# Designing a nanobody against the histidine kinase BarA

Target, signal transduction histidine-protein kinase BarA: MTKKRVLIIDDDARNIFALSATLRARSFECVSCLSAEEALKILSTDDAIDAILIDMMMPDIDGYEAIPMIKKIPLREQTYIVSVTAQAMMGDREKCLEAGADDYISKPVDVDKLLDSLRNI

Starting nanobody, numbered sequentially like the target: QVQLVESGGGLVQSGDSLRLSCTASGRTSSIIGMGWYRQAPGKRRELVADIFLHGITIYADSVKGRFTISRDNTKDTVYLQMNSLKPEDTAVYYCNALKGYSGREYWGKGTQVTVSS

Computed backbone of the complex, before any changes:
């Protein structure tokens, strides 16, 4: 039985630490990076990545730009993507889903909601 | 809303080079990536190369080291330099443009590349 691997993309190392700790406690493997550019490099390899958690508000390349780019990478068209954002505003969920995210979670991240989102990967 | 015009295809011999170009027109301001796909007869369309914002590039393994994607100063035109061409590179090559936020894609009509031995 192979652990599921989650890529965490967030420009704030504290968010990465908190998400990694939560996911590792539930037997996920975590890979992390601080930018969309770094994420695209990781995802352009053939590493097994079963899901992506991506912060929508990042400098240079934000999540709304990054998600469509990720979906262009061979073998990543169907990779499960969860958007994570500090803003729980009207329309933000719909924008994330339009960009290609499969689910949406607002910060502060509810552990039960996160685990529910990842239930079937 | 975005039109893509490819050029540069043709018939060449194995080992030759070709350069494809693709120019985007229309509402191009939200394009975050442009690139090339190819489709050989009886096969599915596959990525060849993409170039995104900030110069990030992606290549299919089968073309790495032989093909180079590049972008002009306006970022509305992309080029595919194809070196050391092989018969298996024979395909229709399609230009693709990707818009941010919506993920909408636009496609050119394609240009034929045929590589004979």
């Amino acid at each position: 039985m192979t652990k599921k691997r989650v890529l965490i993309i967030d420009d704030d190392a504290r968010n990465i630490f908190a998400l990694s700790a939560t996911l590792r406690a539930r037997s996920f493997e975590c890979v992390s990076c601080l930018s969309a550019e770094e994420a695209l490099k990781i995802l352009s390899t053939d590493d097994a990545i079963d899901a992506i958690l991506i912060d929508m508000m990042m400098p240079d390349i934000d999540g709304y730009e990054a998600i469509p780019m990720i979906k262009k990478i061979p073998l990543r068209e169907q990779t499960y993507i969860v958007s994570v954002t500090a803003q729980a505003m009207m329309g933000d969920r719909e924008k994330c889903l339009e960009a290609g995210a499969d689910d949406y979670i607002s910060k502060p991240v509810d552990v039960d909601k996160l685990l529910d989102s990842l239930r079937n990967i | 809303q975005v039109q893509l015009v490819e050029s540069g295809g043709g018939l060449v011999q194995s080992g030759d080079s070709l350069r494809l170009s693709c120019t985007a027109s229309g509402r191009t301001s939200s394009i975050i990536g442009m690139g090339w796909y190819r489709q050989a007869p009886g096969k599915r369309r596959e990525l060849v190369a993409d170039i995104f914002l900030h110069g990030i590039t992606i290549y299919a393994d089968s073309v790495k080291g032989r093909f180079t994607i590049s972008r002009d100063n306006t970022k509305d035109t992309v080029y595919l330099q194809m070196n050391s061409l092989k018969p298996e590179d024979t395909a229709v090559y399609y230009c693709n443009a990707l818009k941010g936020y919506s993920g909408r894609e636009y496609w050119g009509k394609g240009t034929q590349v045929t590589v004979s031995s």

All structures and binding outcomes here are computed predictions, and none has been measured.

## Trial 1: I to L at position 32, S to G at 102

How does the starting nanobody take an isomer swap in CDR1 and a glycine in CDR3? Predicted affinity falls sharply, and no reliable binding pose emerges. Binder I32 originally rests against target E65 and M69, while binder S102 only grazes target E98. Altered branching or a looser loop could be responsible. The starting sequence remains the working design.

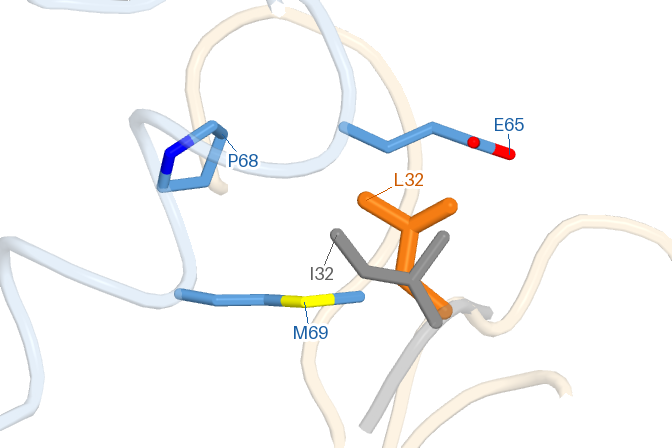
I to L at position 32 near target E65, P68 and M69, with the old side chain gray, the new one orange and target residues blue. Only one of the repeated predictions is pictured each time, with dashes for its possible hydrogen bonds; the text goes by what most predictions agree on, which may be fewer bonds.

## Trial 2: D to S at position 50, F to I at 52, N to L at 96

What follows from these changes in CDR2 and CDR3? They are expected to reduce affinity greatly, leaving no dependable pose. All three original residues meet target K72: D50 by a salt bridge, N96 by a hydrogen bond and F52 by packing. The lysine probably suffers from losing its polar partners.

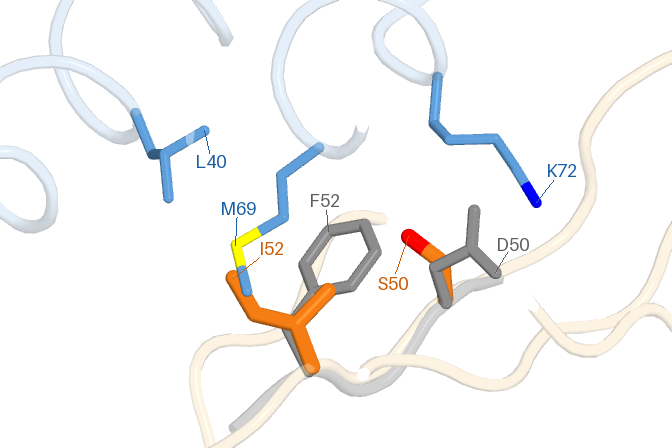
F to I at position 52 and D to S at 50, overlaid on the earlier pose near target L40, M69 and K72.

## Trial 3: I to N at position 56, I to S at 58, L to V at 98, Y to M at 101

How do four changes across two loops fare? Predicted affinity drops steeply, and the pose becomes uncertain. Binder I56 and I58 normally cover target L40 and I73, hydrophobic surfaces that polar replacements should suit poorly. The changes also shorten binder L98, beside target P68 and K72, and remove binder Y101's hydrogen bond to target D62.

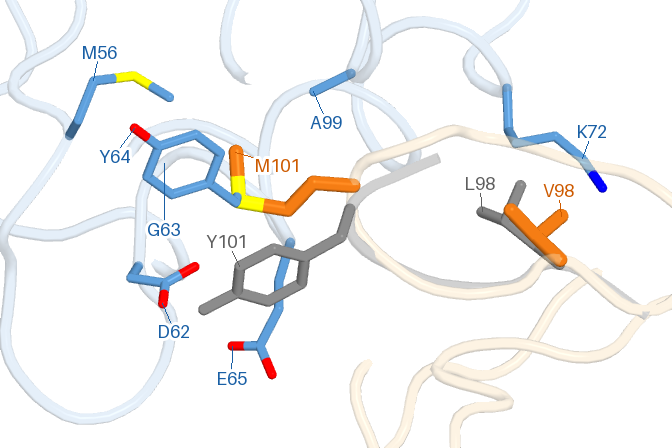
Y to M at position 101 and L to V at 98, overlaid on the earlier pose near target D62, Y64, E65 and K72.

## Trial 4: D to G at position 50, F to L at 52, I to K at 58

What if only CDR2 changes? A large loss of affinity is predicted, with no trustworthy pose. Glycine cannot supply D50's salt bridge to target K72, leucine offers target M69 less surface, and lysine brings charge to the contact with target I73. Any of these could contribute.

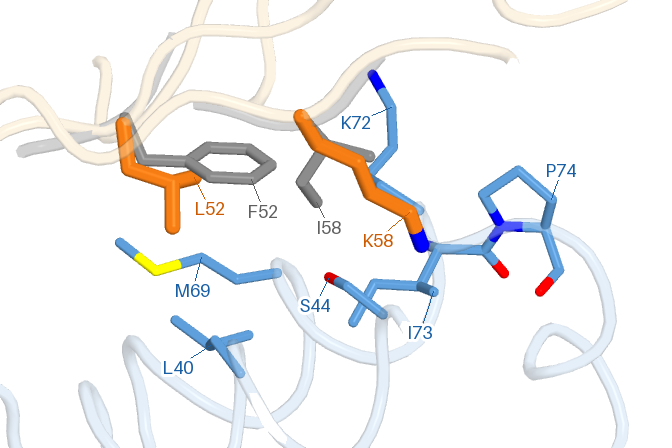
I to K at position 58 and F to L at 52, overlaid on the earlier pose near target M69, K72 and I73.

## Trial 5: L to V at position 98, S to P at 102, G to N at 103

And if only CDR3 changes? Predicted affinity again plunges, without a settled pose. Valine may not reach target P68 and K72 as leucine does. Binder S102 and G103 hardly contact the target, but proline and the loss of glycine could restrict the loop's shape.

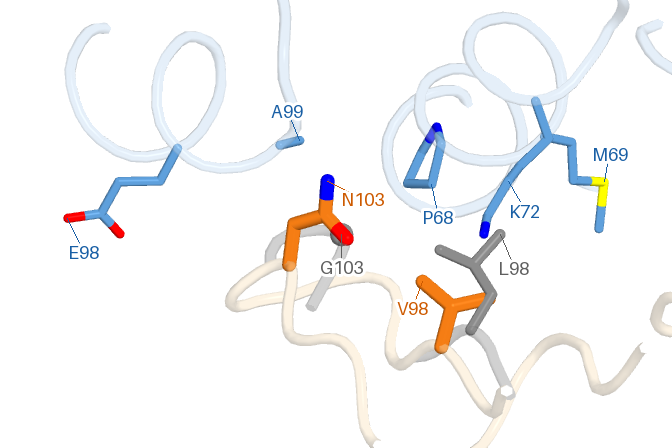
L to V at position 98 and G to N at 103, near target P68, K72 and E98.

## Trial 6: I to D at position 32, D to N at 50, I to L at 56

What comes of moving an acid from CDR2 to CDR1 and swapping an isomer? Expected affinity is far lower, and no pose is convincing. Binder D32 would face target E65, risking repulsion, while neutral N50 cannot form a salt bridge with target K72. The effect of binder L56 cannot be separated out.

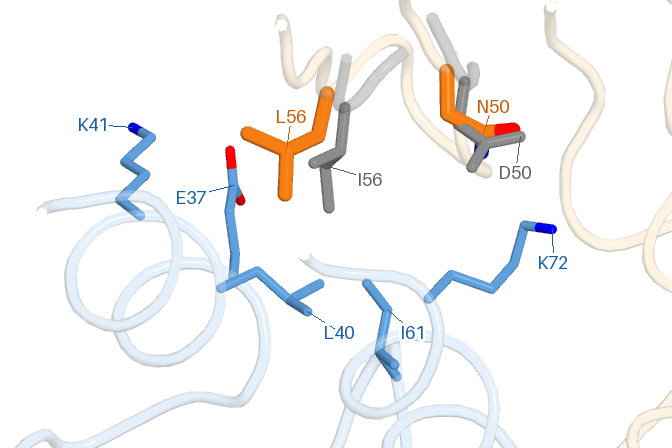
I to L at position 56 and D to N at 50, near target E37, L40 and K72.

## Trial 7: I to F at position 32, F to L at 52, L to V at 98, G to H at 103

How does redistributing bulk affect the nanobody? It is expected to reduce affinity severely, and the pose is unresolved. Binder positions 32, 52 and 98 stay hydrophobic, yet their original contacts around target P68 and M69 may depend on shape. Histidine also adds bulk near target P68.

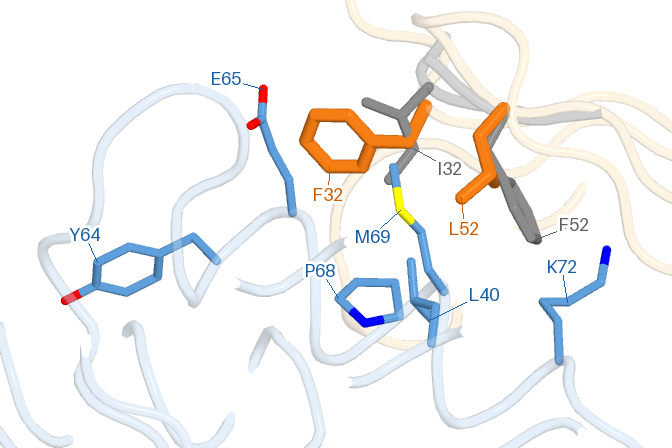
I to F at position 32 and F to L at 52, overlaid on the earlier pose near target E65, M69 and K72.

## Trial 8: I to V at position 32, Y to W at 101, S to K at 102, G to K at 103

What do valine, tryptophan and two lysines bring? Predicted affinity falls a long way, with no credible pose. Valine trims the side chain facing target E65 and M69. Tryptophan lacks tyrosine's hydroxyl and may crowd target Y64, and the lysines could disturb CDR3.

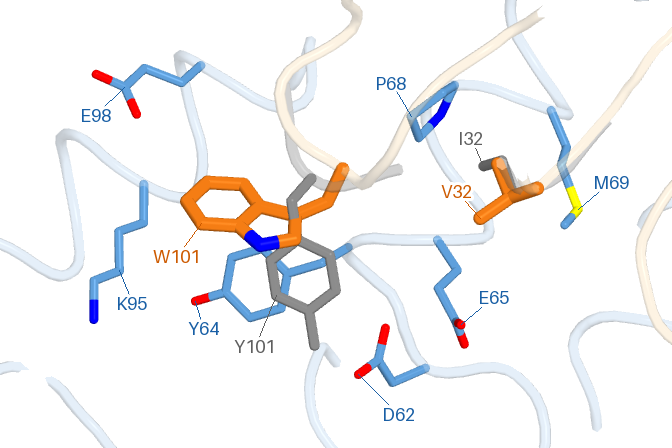
Y to W at position 101 and I to V at 32, near target D62, Y64, E65 and M69.

## Trial 9: I to R at position 56, N to Y at 96, E to D at 105

Where do two larger residues and a shorter acid lead? Predicted affinity declines drastically, and no firm pose results. Binder N96 and E105 both hold target K72, so extra bulk and shorter reach may upset that arrangement. Binder R56 might pair with target E37, but would replace isoleucine's packing on target L40. The working design is still the starting sequence.

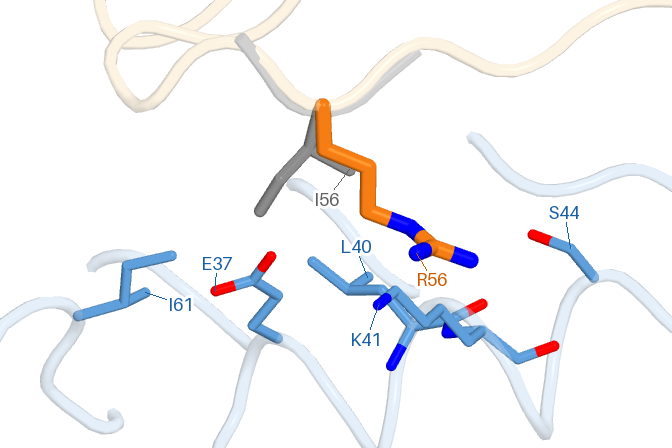
I to R at position 56, overlaid on the earlier pose near target E37, L40 and K41.

## Trial 10: L to M at position 53, S to T at 102

What happens with two conservative changes? They are expected to enhance affinity, and both enter the working design. Binder L53 touches only target M69, whereas flexible methionine also reaches target I61 and E65. Threonine, with its extra methyl group, turns a glancing contact with target E98 into packing. Either may account for the gain.

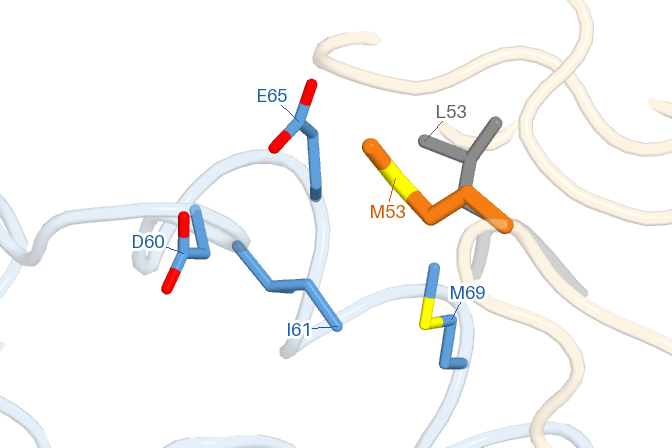
L to M at position 53, near target I61, E65 and M69.

## Trial 11: H to R at position 54, I to L at 58

How does CDR2 respond to this pair? Predicted affinity holds about level, so neither change is kept. Binder R54 retains histidine's packing on target I61 and adds a hydrogen bond to the backbone of target D60. Leucine covers target I73 as isoleucine does. The extra bond brings no evident net benefit.

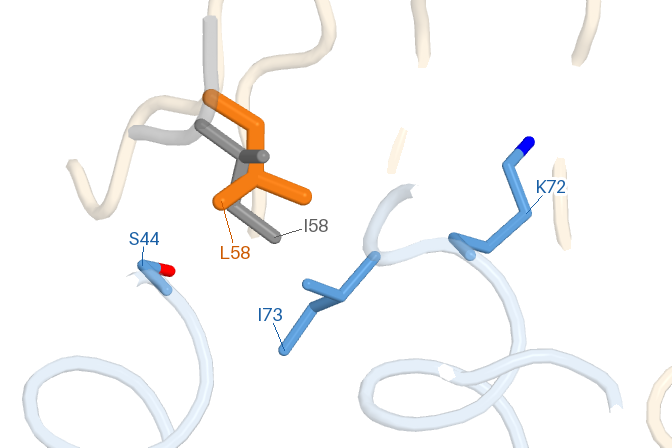
I to L at position 58, near target S44, K72 and I73.

## Trial 12: G to D at position 55, G to A at 100, Y to H at 101

What is the effect of replacing two glycines and a tyrosine? Predicted affinity rises, and all three changes are adopted. Binder A100 packs against target E65 and may steady the loop. Binder H101 gives up tyrosine's contacts with target D62 and E65, but packs on target Y64 and makes backbone hydrogen bonds with target Y64 and A99. Binder D55 has no lasting contact, and the credit cannot be divided.

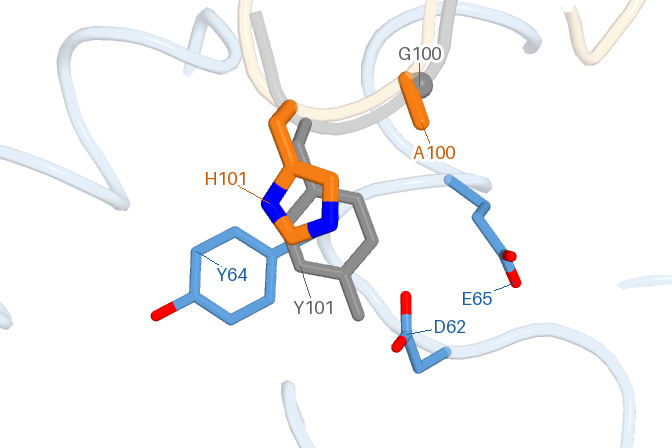
Y to H at position 101 and G to A at 100, near target D62, Y64 and E65.

## Trial 13: I to F at position 56, L to T at 98, A to K at 100

How do an aromatic, a polar and a basic residue fare together? They are expected to reduce affinity substantially and are dropped. Binder F56 keeps target L40 but trades target E37 for M69 and I73. Binder T98 hydrogen-bonds to target K72 instead of packing on target P68, while K100 still packs on target E65. Binder I32 leaves target M69 and binder Y37 stops packing on target K72, suggesting a shifted fit.

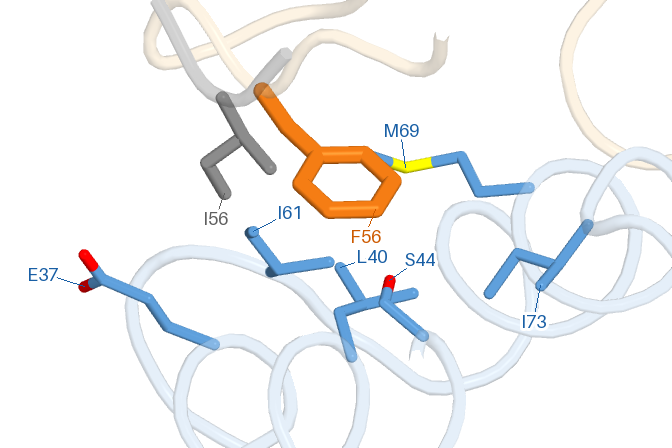
I to F at position 56, near target E37, L40, M69 and I73.

## Trial 14: I to V at position 32, A to P at 100, G to R at 103

What results from a smaller CDR1 residue and a bulkier CDR3? Predicted affinity falls, so the working design stands. Binder V32 keeps target M69 but loses E65, which binder P100 still touches. Binder R103 reaches target P68, A99 and G100, yet binder T102 lets go of target E98. The new contacts apparently fail to compensate.

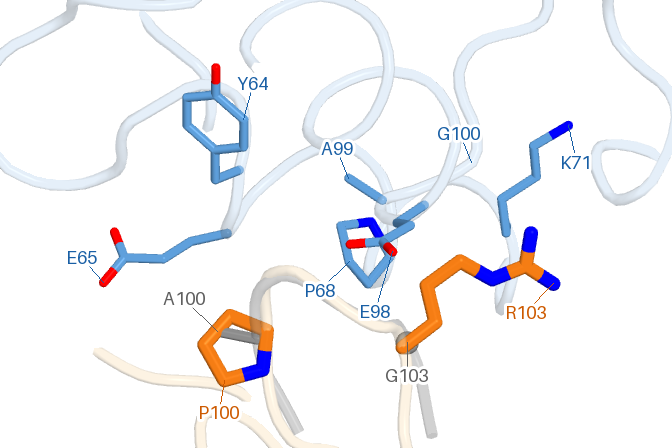
G to R at position 103 and A to P at 100, near target E65, P68, E98 and A99.

## Trial 15: T to L at position 28, M to I at 53, I to L at 58, K to R at 99

What do changes in all three loops produce? Expected affinity improves, and all four join the working design. Binder H54 gains a hydrogen bond to the backbone of target D60. However, binder I53 keeps only target M69 of methionine's three partners, and binder F52 leaves target K72. Binder L58 still covers target I73, while binder L28 and R99 make little or no contact. The contacts do not clearly explain the gain.

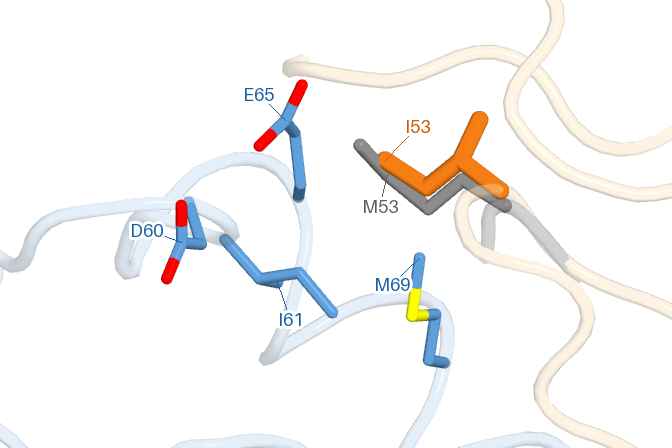
M to I at position 53, near target D60, I61, E65 and M69.

## Trial 16: H to G at position 54, R to K at 99, H to Y at 101

What if a glycine accompanies two reversions? This combination is expected to reduce affinity and is set aside. Binder G54 loses both the hydrogen bond to target D60 and the packing on target I61, a plausible cause. Binder positions 99 and 101 keep their contacts, although they may contribute too.

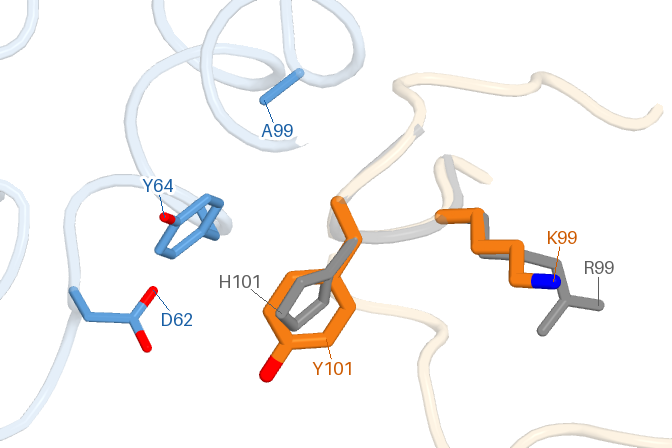
H to Y at position 101 and R to K at 99, with target D62, Y64 and A99.

## Trial 17: N to D at position 96, L to W at 98, A to V at 100, T to N at 102

How does a broad remodelling of CDR3 turn out? Predicted affinity collapses, no reliable pose remains, and nothing is kept. Binder L98 fits against target P68, M69 and K72, where tryptophan may be too large. Binder D96 could attract target K72 but might repel the acids already around it. The other changes alter side chains facing target E65 and E98.

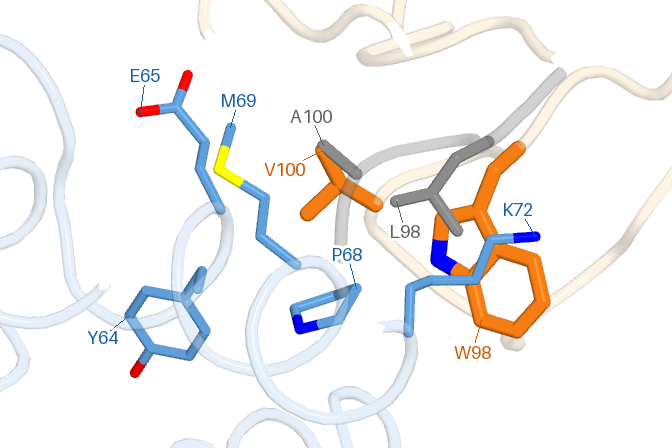
L to W at position 98 and A to V at 100, near target E65, P68, M69 and K72.

## Trial 18: D to E at position 50, I to P at 56, A to K at 100, E to D at 105

What happens when two acids swap lengths alongside a proline and a lysine? A steep fall in affinity is predicted, leaving the working design unchanged. Binder E50 touches target K72 without a salt bridge, suggesting that geometry matters as well as charge, though D105 keeps its bridge. Binder P56 loses target E37, and K100 still meets target E65. Hydrogen bonds to the backbones of target D60 and Y64 also disappear.

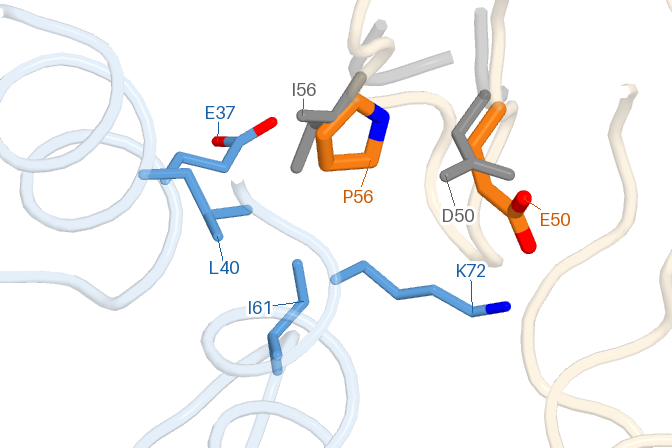
I to P at position 56 and D to E at 50, near target E37, L40 and K72.

## Trial 19: L to T at position 28, H to Y at 101

What does restoring two starting residues do? Predicted affinity decreases, and neither is kept. Binder position 28 has no stable contact either way, and Y101 makes the same contacts as histidine, so the interface offers no explanation. Trials 12 and 16 also fit a preference for H101, but none isolates it.

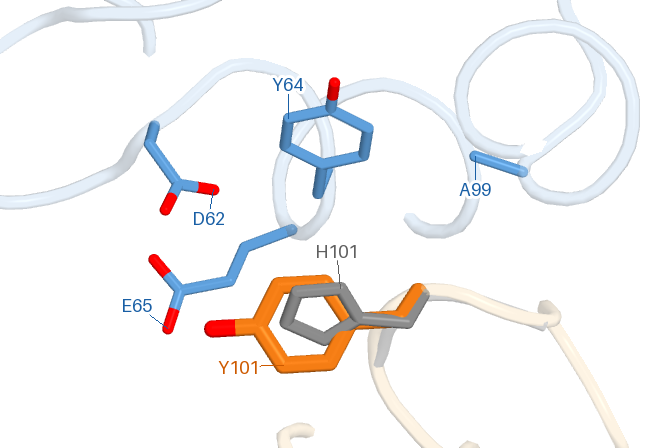
H to Y at position 101, near target D62, Y64, E65 and A99.

## The final design

The best design comes from trial 15, with a confidently modelled interface and much higher predicted affinity than the start. It carries L28, I53, D55, L58, R99, A100, H101 and T102.

Final sequence: QVQLVESGGGLVQSGDSLRLSCTASGRLSSIIGMGWYRQAPGKRRELVADIFIHDITLYADSVKGRFTISRDNTKDTVYLQMNSLKPEDTAVYYCNALRAHTGREYWGKGTQVTVSS

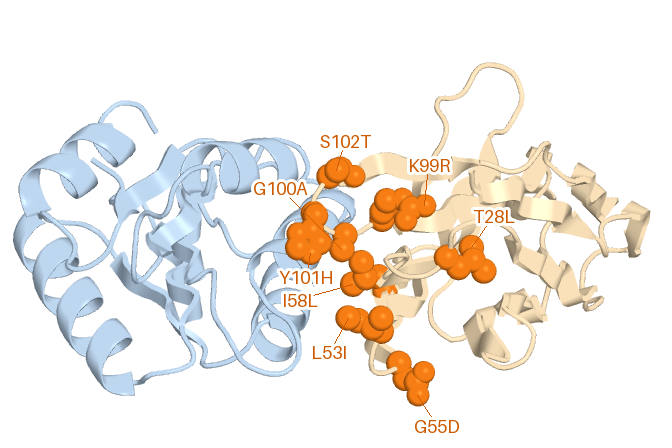
The final complex, with the target pale blue, the binder pale orange and side chains that differ from the start as orange spheres.

## What BarA wants from a binder

Every trial combines changes, so individual preferences are inferences. The predictions favor surrounding target K72 with salt bridges from binder D50 and E105, a hydrogen bond from N96, and packing from L98 and framework Y37.

They also favor well-fitted hydrophobic side chains nearby: binder I32, F52, I53 and L98 on target M69, I56 on target L40, leucine or isoleucine at 58 on target I73, and framework L47 on target P74. At the edges, binder H54 meets target D60 and I61, small A100 and T102 pack on target E65 and E98, and H101 pairs its backbone with target Y64 and A99.

The predictions argue against disturbing the partners of target K72, stripping the side chain from binder position 54, or reshaping binder positions 32, 52, 56 and 98, even with other hydrophobic residues. The favored changes are mostly modest ones around an intact core.